A tyrosine on one of the target's helices sat in the middle of this site, with hydrophobic side chains beside it and charged ones around the rim. The target was RNA polymerase from Paenibacillus, possibly just one domain, and the binder was a 94-residue helical miniprotein. Structures and binding effects alike were computed, so however plausible, they remain predictions.

Target sequence: MAPETEQELEVKLAKKGNHEAFINLIRPLELQMYNIAKAILRHDEDCADALQEAILQAYKSLPSLREASFFKTWLFRILINECNRILRKKSNVVPLHNQEEARHVTPSIDVHIDLREAVYRLEEVSRTIVILHYFRDLPLRQIAEMLDLNEGAVKTRLHRARVTLSEWLANHRERKVNL

Starting binder: MSEELEELRREVVRIAIEYGRSHNEEVRRLIRRELREVLSEYFPGGPEDDTAYVMFMLLLLVDIAEEAGFSEEEIEELAEEVASSALEELARRR

The predicted pose of the binder on its target:
Amino acid sequence: MAPETEQELEVKLAKKGNHEAFINLIRPLELQMYNIAKAILRHDEDCADALQEAILQAYKSLPSLREASFFKTWLFRILINECNRILRKKSNVVPLHNQEEARHVTPSIDVHIDLREAVYRLEEVSRTIVILHYFRDLPLRQIAEMLDLNEGAVKTRLHRARVTLSEWLANHRERKVNL
Amino acid sequence: MSEELEELRREVVRIAIEYGRSHNEEVRRLIRRELREVLSEYFPGGPEDDTAYVMFMLLLLVDIAEEAGFSEEEIEELAEEVASSALEELARRR
């Protein structure tokens, strides 16, 4: 049974509403958070926005964190999810007020749009690995280091993501034929 | 689409098919670099994210189509469809 770390003690204080404890948890991680955001988003303005939103979400959601020892991983997943939300918004401006027009578009025109949506429906870690690998051209070793995973785990998740998407593609082609 | 854009489409599809057939990660990285250079030449000074998006969709598509067991002809048809749509969108944004 390991003794509590300084981080674990700070998490307990922050969950009780201690604002300085929360700041102490975030400050040493800010550079790594920025580097993660920069890898996904590339533009400093978007990175600053993602960090700000991620820190806000972390503060609001901290009471839901079951294990204090998972704080760093939990925080990075919040950040990654926010970065992916921003990236999806920037990469395709889909006018929500025109959804009926989108429904009249033939399936043959929408293949790449539908693929984008299929990627964003992937499990969060798998989606991030796909984006970092294919969109940002990062080597798997660098992705593993960034996400605090071993390279084998990254390879396995990337393969599983491709299988999931291949099943989507097969079903997409079948639906197009049946329409 | 213009004659120049049609030539680009054919070239990027050819490169993407080569990528999907390769099983060596070092070779795949070289092929990916070639595709980036071709796109950058035709869209100089354009937003990096727009060309990265075209590469993302096209290269992912060929990989998942290979995984799904599609024939080479089917993969080429899908790649041509995606490339045509994505390149036309990129050209309109200029």

Round 1 tried R32->K/L59->E/A65->L. Binder R32 hydrogen-bonded to the backbone of that tyrosine, target Y134, and salt-bridged target D137, while L59 and A65 grazed target Y134 and L169 respectively. The trio made for a far worse predicted binder. No reliable pose emerged, perhaps because E59 put charge beside an aromatic ring.

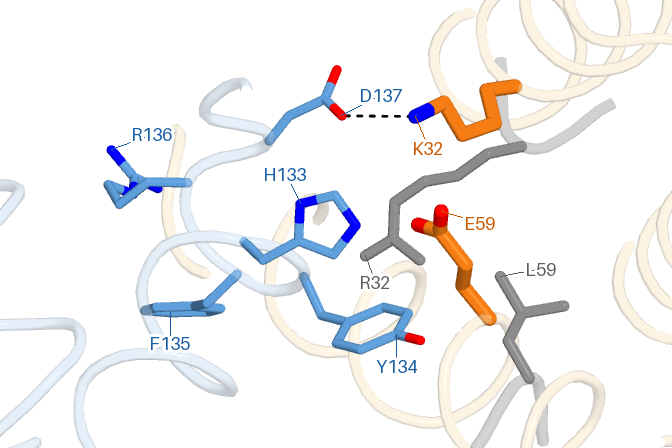
R32->K/L59->E near target Y134 and D137, with old side chains gray, new ones orange and target residues blue. Only one of the repeated predictions is pictured each time, with dashes for its possible hydrogen bonds; the text follows the consensus of the predictions, so the two can differ.

Round 2 was R28->L/L60->F/A86->W. R28 lay near target R162, A86 brushed target H112, and L60 nestled among target L115, V130, Y134 and L165. Predicted affinity diminished sharply. F60 reached additional residues, but binder A52, Y53 and F56 each lost a contact, suggesting that the ring crowded its neighbors.

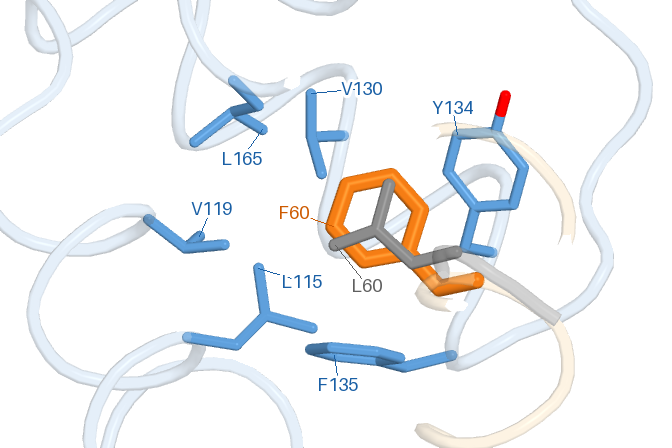
L60->F among target L115, V130, Y134 and L165.

Round 3, F56->I/L60->M/A65->I, revisited two positions and replaced a ring that covered target V119, V130, Y134 and F135. Here was the deal: modelled binding was much worse. The pose shifted, I56 kept only F135, and M60 lost target L115, so thinner hydrophobic packing probably contributed.

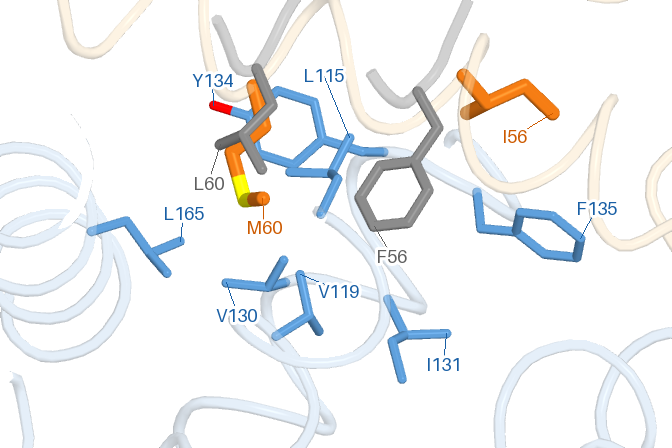
F56->I/L60->M near target L115, V130 and F135.

Round 4 brought I64->A/E74->Y/E89->P. I64 rested on target R162, L165, S166 and L169, E74 had no lasting partner, and E89 skimmed target H112. Compared with the incumbent, still the starting design, predicted binding was about equivalent. A64 kept just L165, though Y74 found target R173 and may have compensated.

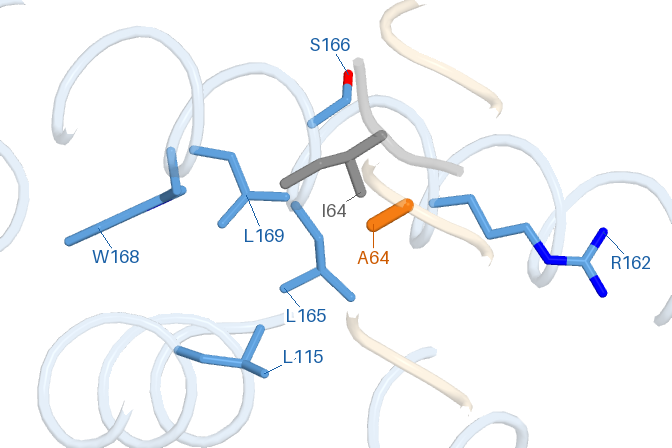
I64->A beside target L165 and L169.

In round 5, E25->K/E48->R/A68->L, E25 had been grazing target H133, E48 had no steady partner, and A68 sat against target S166. With these put in, computed affinity fell steeply. L68 added target L169, R48 brushed target N35, and K25 lost touch. Those contacts did not explain the drop.

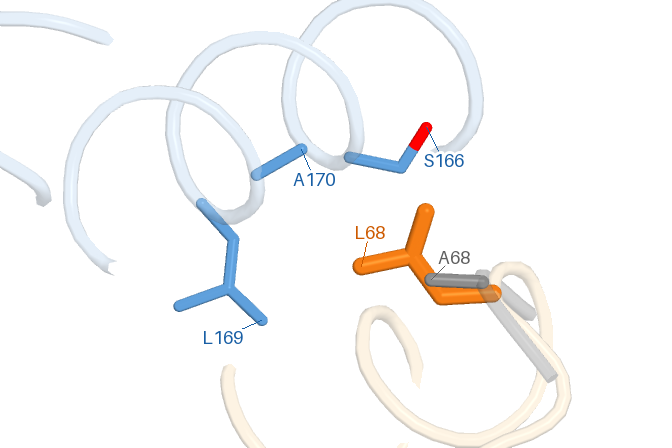
A68->L by target S166 and L169.

Round 6 tested L59->Y/A68->Y/A86->N, whose old residues lay by target Y134, S166 and H112 respectively. It made for a much poorer predicted binder. Neither tyrosine gained a partner, and binder Y53 and V82 lost target H112 and V111. Position 68 may have had little room for bulk.

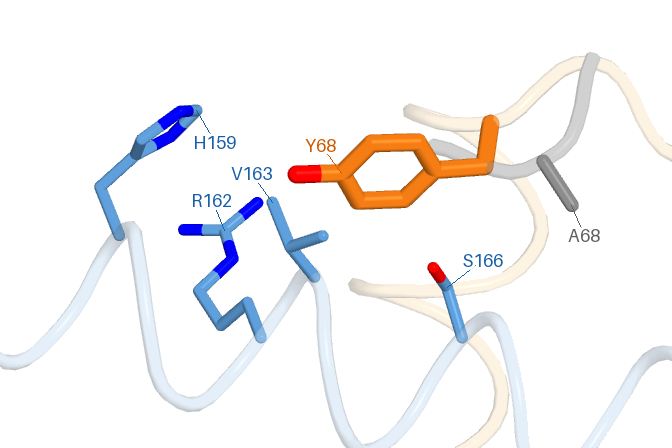
A68->Y next to target S166.

Round 7, R29->H/I64->V/E74->Q, returned to 64 and 74 and replaced an arginine salt-bridged to target D137. Predicted affinity was roughly retained. V64 still met target L165, S166 and L169, while H29 hardly reached D137. That bridge looked dispensable, perhaps because binder R32 supplied another.

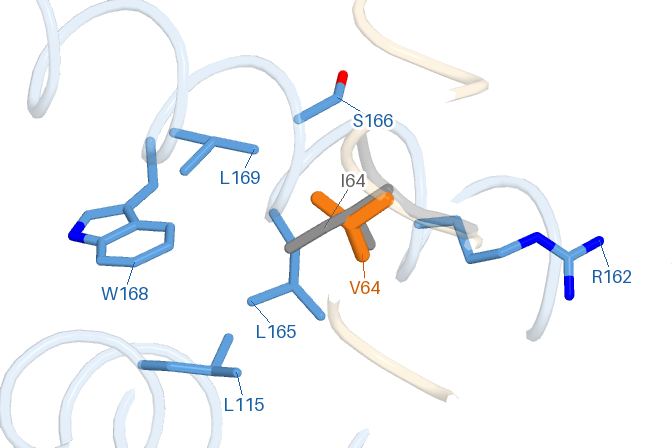
I64->V against target L165, S166 and L169.

Round 8 combined R32->K/L60->S/A86->L, changing the partner of target D137, the leucine in the hydrophobic patch and the alanine by target H112. This variant bound far worse in the model. K32 kept the salt bridge and L86 leaned on H112, but S60 retained only target Y134. A small polar side chain likely left the patch underfilled.

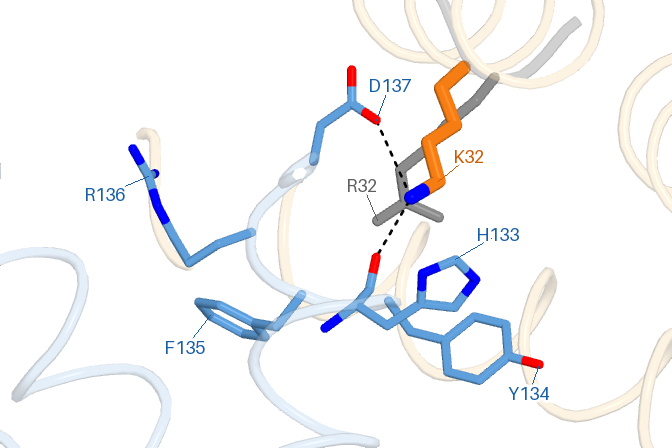
R32->K near target H133 and D137.

Round 9 was Y53->L/I64->F/V82->I. Besides I64's patch around target L165, Y53 touched target H112 and R116, and V82 touched target V111 and H112. Predicted binding was much looser than the incumbent's. Both L53 and I82 lost H112. F64 gave up target S166 and L169 for L115 and may have crowded binder L60, which lost L165.

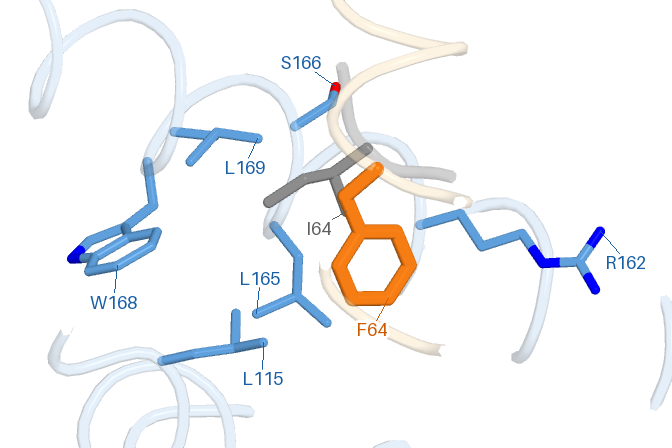
I64->F near target L115, R162 and L165.

Round 10 tried R32->K/D49->Y/Y53->R. R32 held target D137, D49 just reached target F135, and Y53 lay on target H112 and R116. With these in, computed affinity held about level. K32 again kept its bridge, making it an unlikely culprit earlier. Y49 packed against target K38 and F135, possibly offsetting R53's like charge near R116.

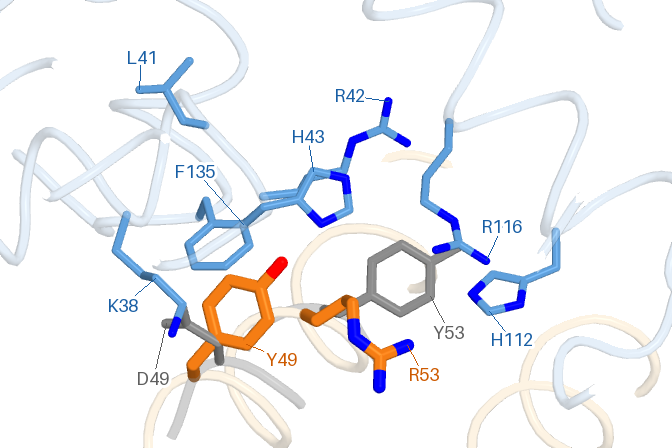
D49->Y/Y53->R around target K38, R116 and F135.

Round 11 was Y19->I/E25->Y/A52->L. Y19 brushed target H133 and Y134, E25 brushed H133, and A52 touched target F135. The set made for a far weaker predicted binder. I19 lost contact, Y25 grazed target D137, and L52 stayed on F135, which left no clear explanation.

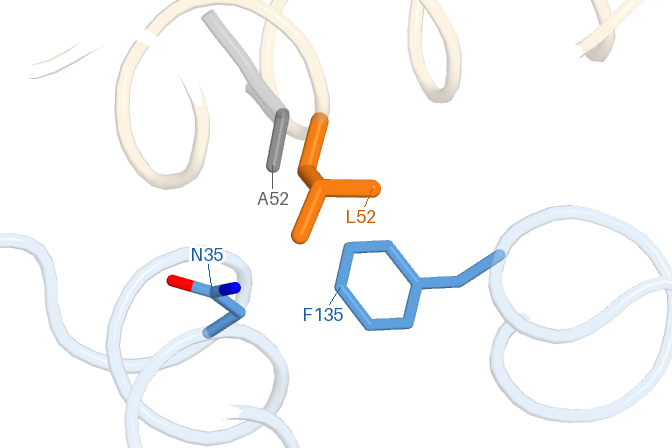
A52->L by target N35 and F135, with the old binder overlaid on the new pose.

Round 12 brought D49->F/F56->M/L61->I. D49 sat at the edge of target F135, F56 spanned target V119, V130, Y134 and F135, and L61 touched target L169. Predicted affinity improved, and this became the incumbent. F49 packed on target K38 and F135, M56 met target I131, Y134 and F135, and I61 added target L115. Broader nonpolar coverage probably helped, though no mutation could be credited alone.

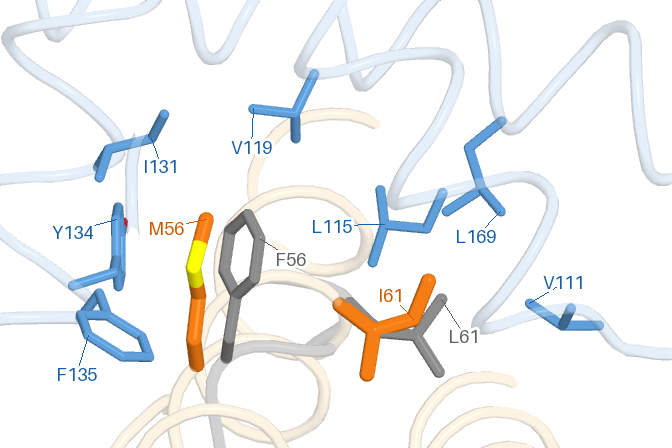
F56->M/L61->I near target L115, I131, F135 and L169.

Round 13 added L59->D/A65->I/E81->D to that design, where L59 rested on target Y134, A65 grazed target L169, and E81 salt-bridged target R173. The upshot was far worse modelled binding, with no dependable pose. An acid at 59 was again suspect, but so was bulk at 65, which had accompanied a large loss every time.

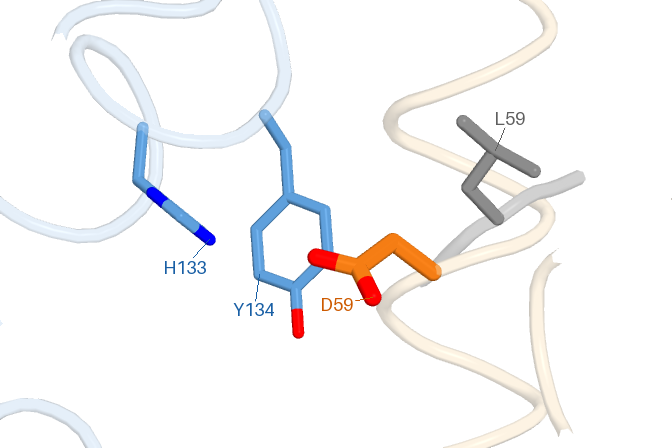
L59->D by target H133 and Y134, with the variant overlaid on the earlier pose.

Round 14, L60->M/I64->A/S85->D, changed two residues flanking target L165 and a serine skimming target D110 and H112. Predicted binding came out much looser than the incumbent's. D85 packed on H112, A64 lost target L169, and M60 again lost target L115. Since A64 had been tolerated earlier, M60 or D85 seemed likelier causes.

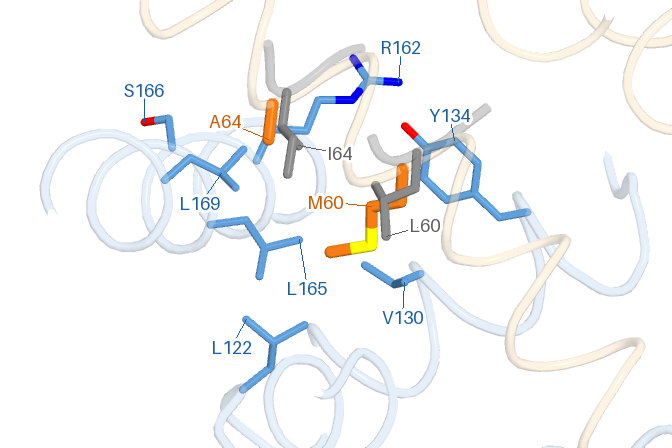
L60->M/I64->A near target V130, Y134 and L165.

Round 15 tested D63->G/E81->P/V82->I. D63 hydrogen-bonded to target Y134 and salt-bridged target R162, E81 paired with target R173, and V82 touched target V111. Once these went in, computed affinity plunged, and no pose was convincing. Losing those polar links could have done it, as could putting glycine and proline into helices.

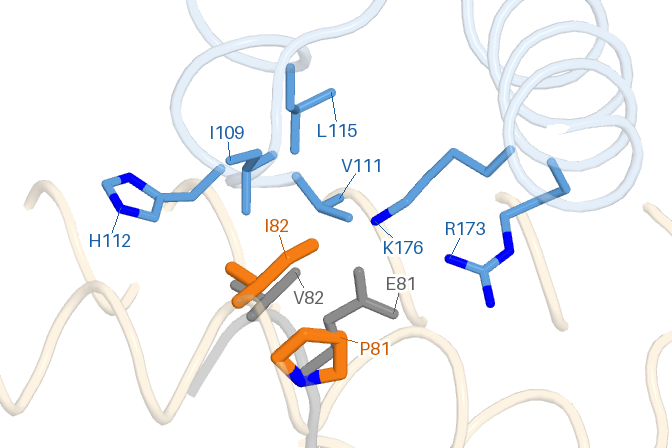
E81->P/V82->I near target V111 and R173, with the variant overlaid on the earlier pose.

Round 16 was T51->I/A52->R/M55->I. Only A52 had a steady partner, target F135. These made for a better predicted binder and a new incumbent. R52 kept that packing and hydrogen-bonded to F135's backbone despite the nearby like charge of target R136, and binder R32 bonded to that backbone too. Leucine at 52 could not have offered such a side-chain bond, which may have mattered, though I51 and I55 could have helped without touching the target.

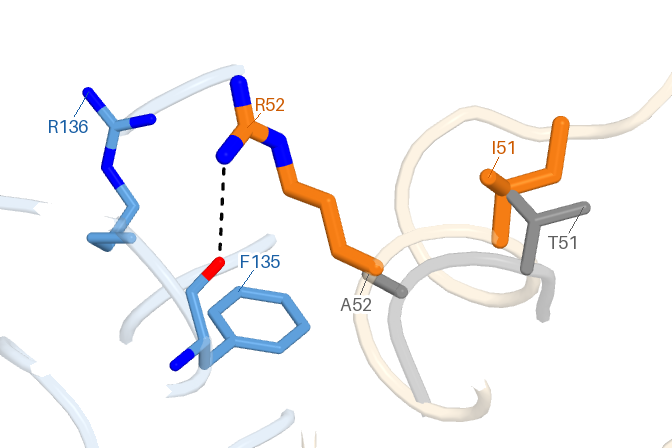
T51->I/A52->R near target F135 and R136.

Round 17 tried M57->G/L59->E/D63->S on that design. M57 lay on target H112 and L115, while L59 and D63 both engaged target Y134. Predicted affinity was greatly diminished, and no trustworthy pose remained. Stripping packing from L115 while disturbing two partners of Y134 was plausibly too much.

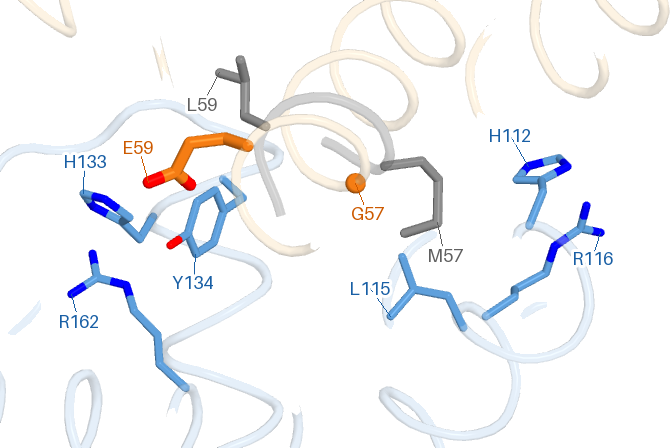
M57->G/L59->E near target H112, L115 and Y134, with the variant overlaid on the earlier pose.

Round 18 was M57->Y/I64->D/E74->Y. M57 covered target H112 and L115, I64 met target L165, S166, W168 and L169, and E74 was free. Here the model had it binding far worse. The pose moved, Y57 went to target V111 and L169, D64 kept only S166, and binder R32 lost its backbone bonds. Charge probably suited that mostly nonpolar patch poorly.

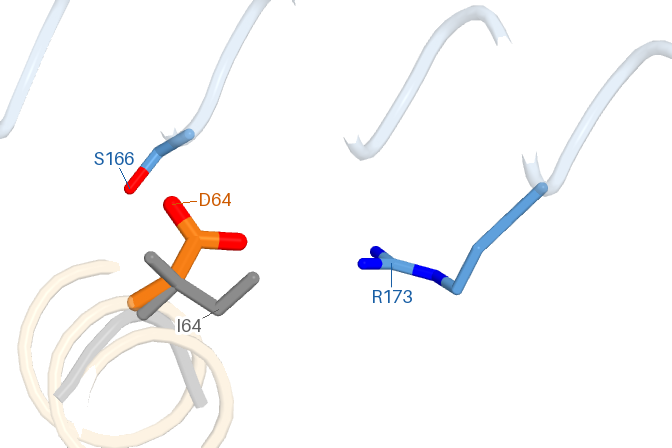
I64->D near target S166 and R173, with the old binder overlaid on the new pose.

The best design overall was round 16's, carrying D49->F/T51->I/A52->R/M55->I/F56->M/L61->I. It had a confidently modelled interface and was predicted to bind better than the start.

Final binder: MSEELEELRREVVRIAIEYGRSHNEEVRRLIRRELREVLSEYFPGGPEFDIRYVIMMLLLIVDIAEEAGFSEEEIEELAEEVASSALEELARRR

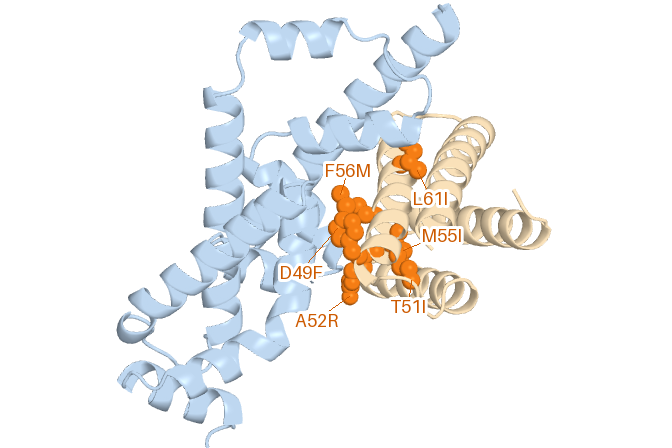
The final complex, target pale blue and binder pale orange, with side chains that differ from the start as orange spheres.

The predictions favored a closely fitted hydrophobic face on the binder's third helix. That meant leucine at 60 against target L115, V130, Y134 and L165, leucine at 59 on Y134, methionines at 56 and 57, and isoleucine at 61. Position 64 took isoleucine or a smaller nonpolar residue, and an aromatic at 49 covered target K38 and F135. Around that core they favored aspartate at 63 for target Y134 and R162, a positive residue at 32 for target D137, and arginine at 52 for the backbone of target F135.

They disfavored acids at 59 or 64, an aromatic at 64, replacing L60 or D63, and enlarging A65, A68, V82 or A86. Because mutations always came in threes, each of these preferences was an inference from combinations.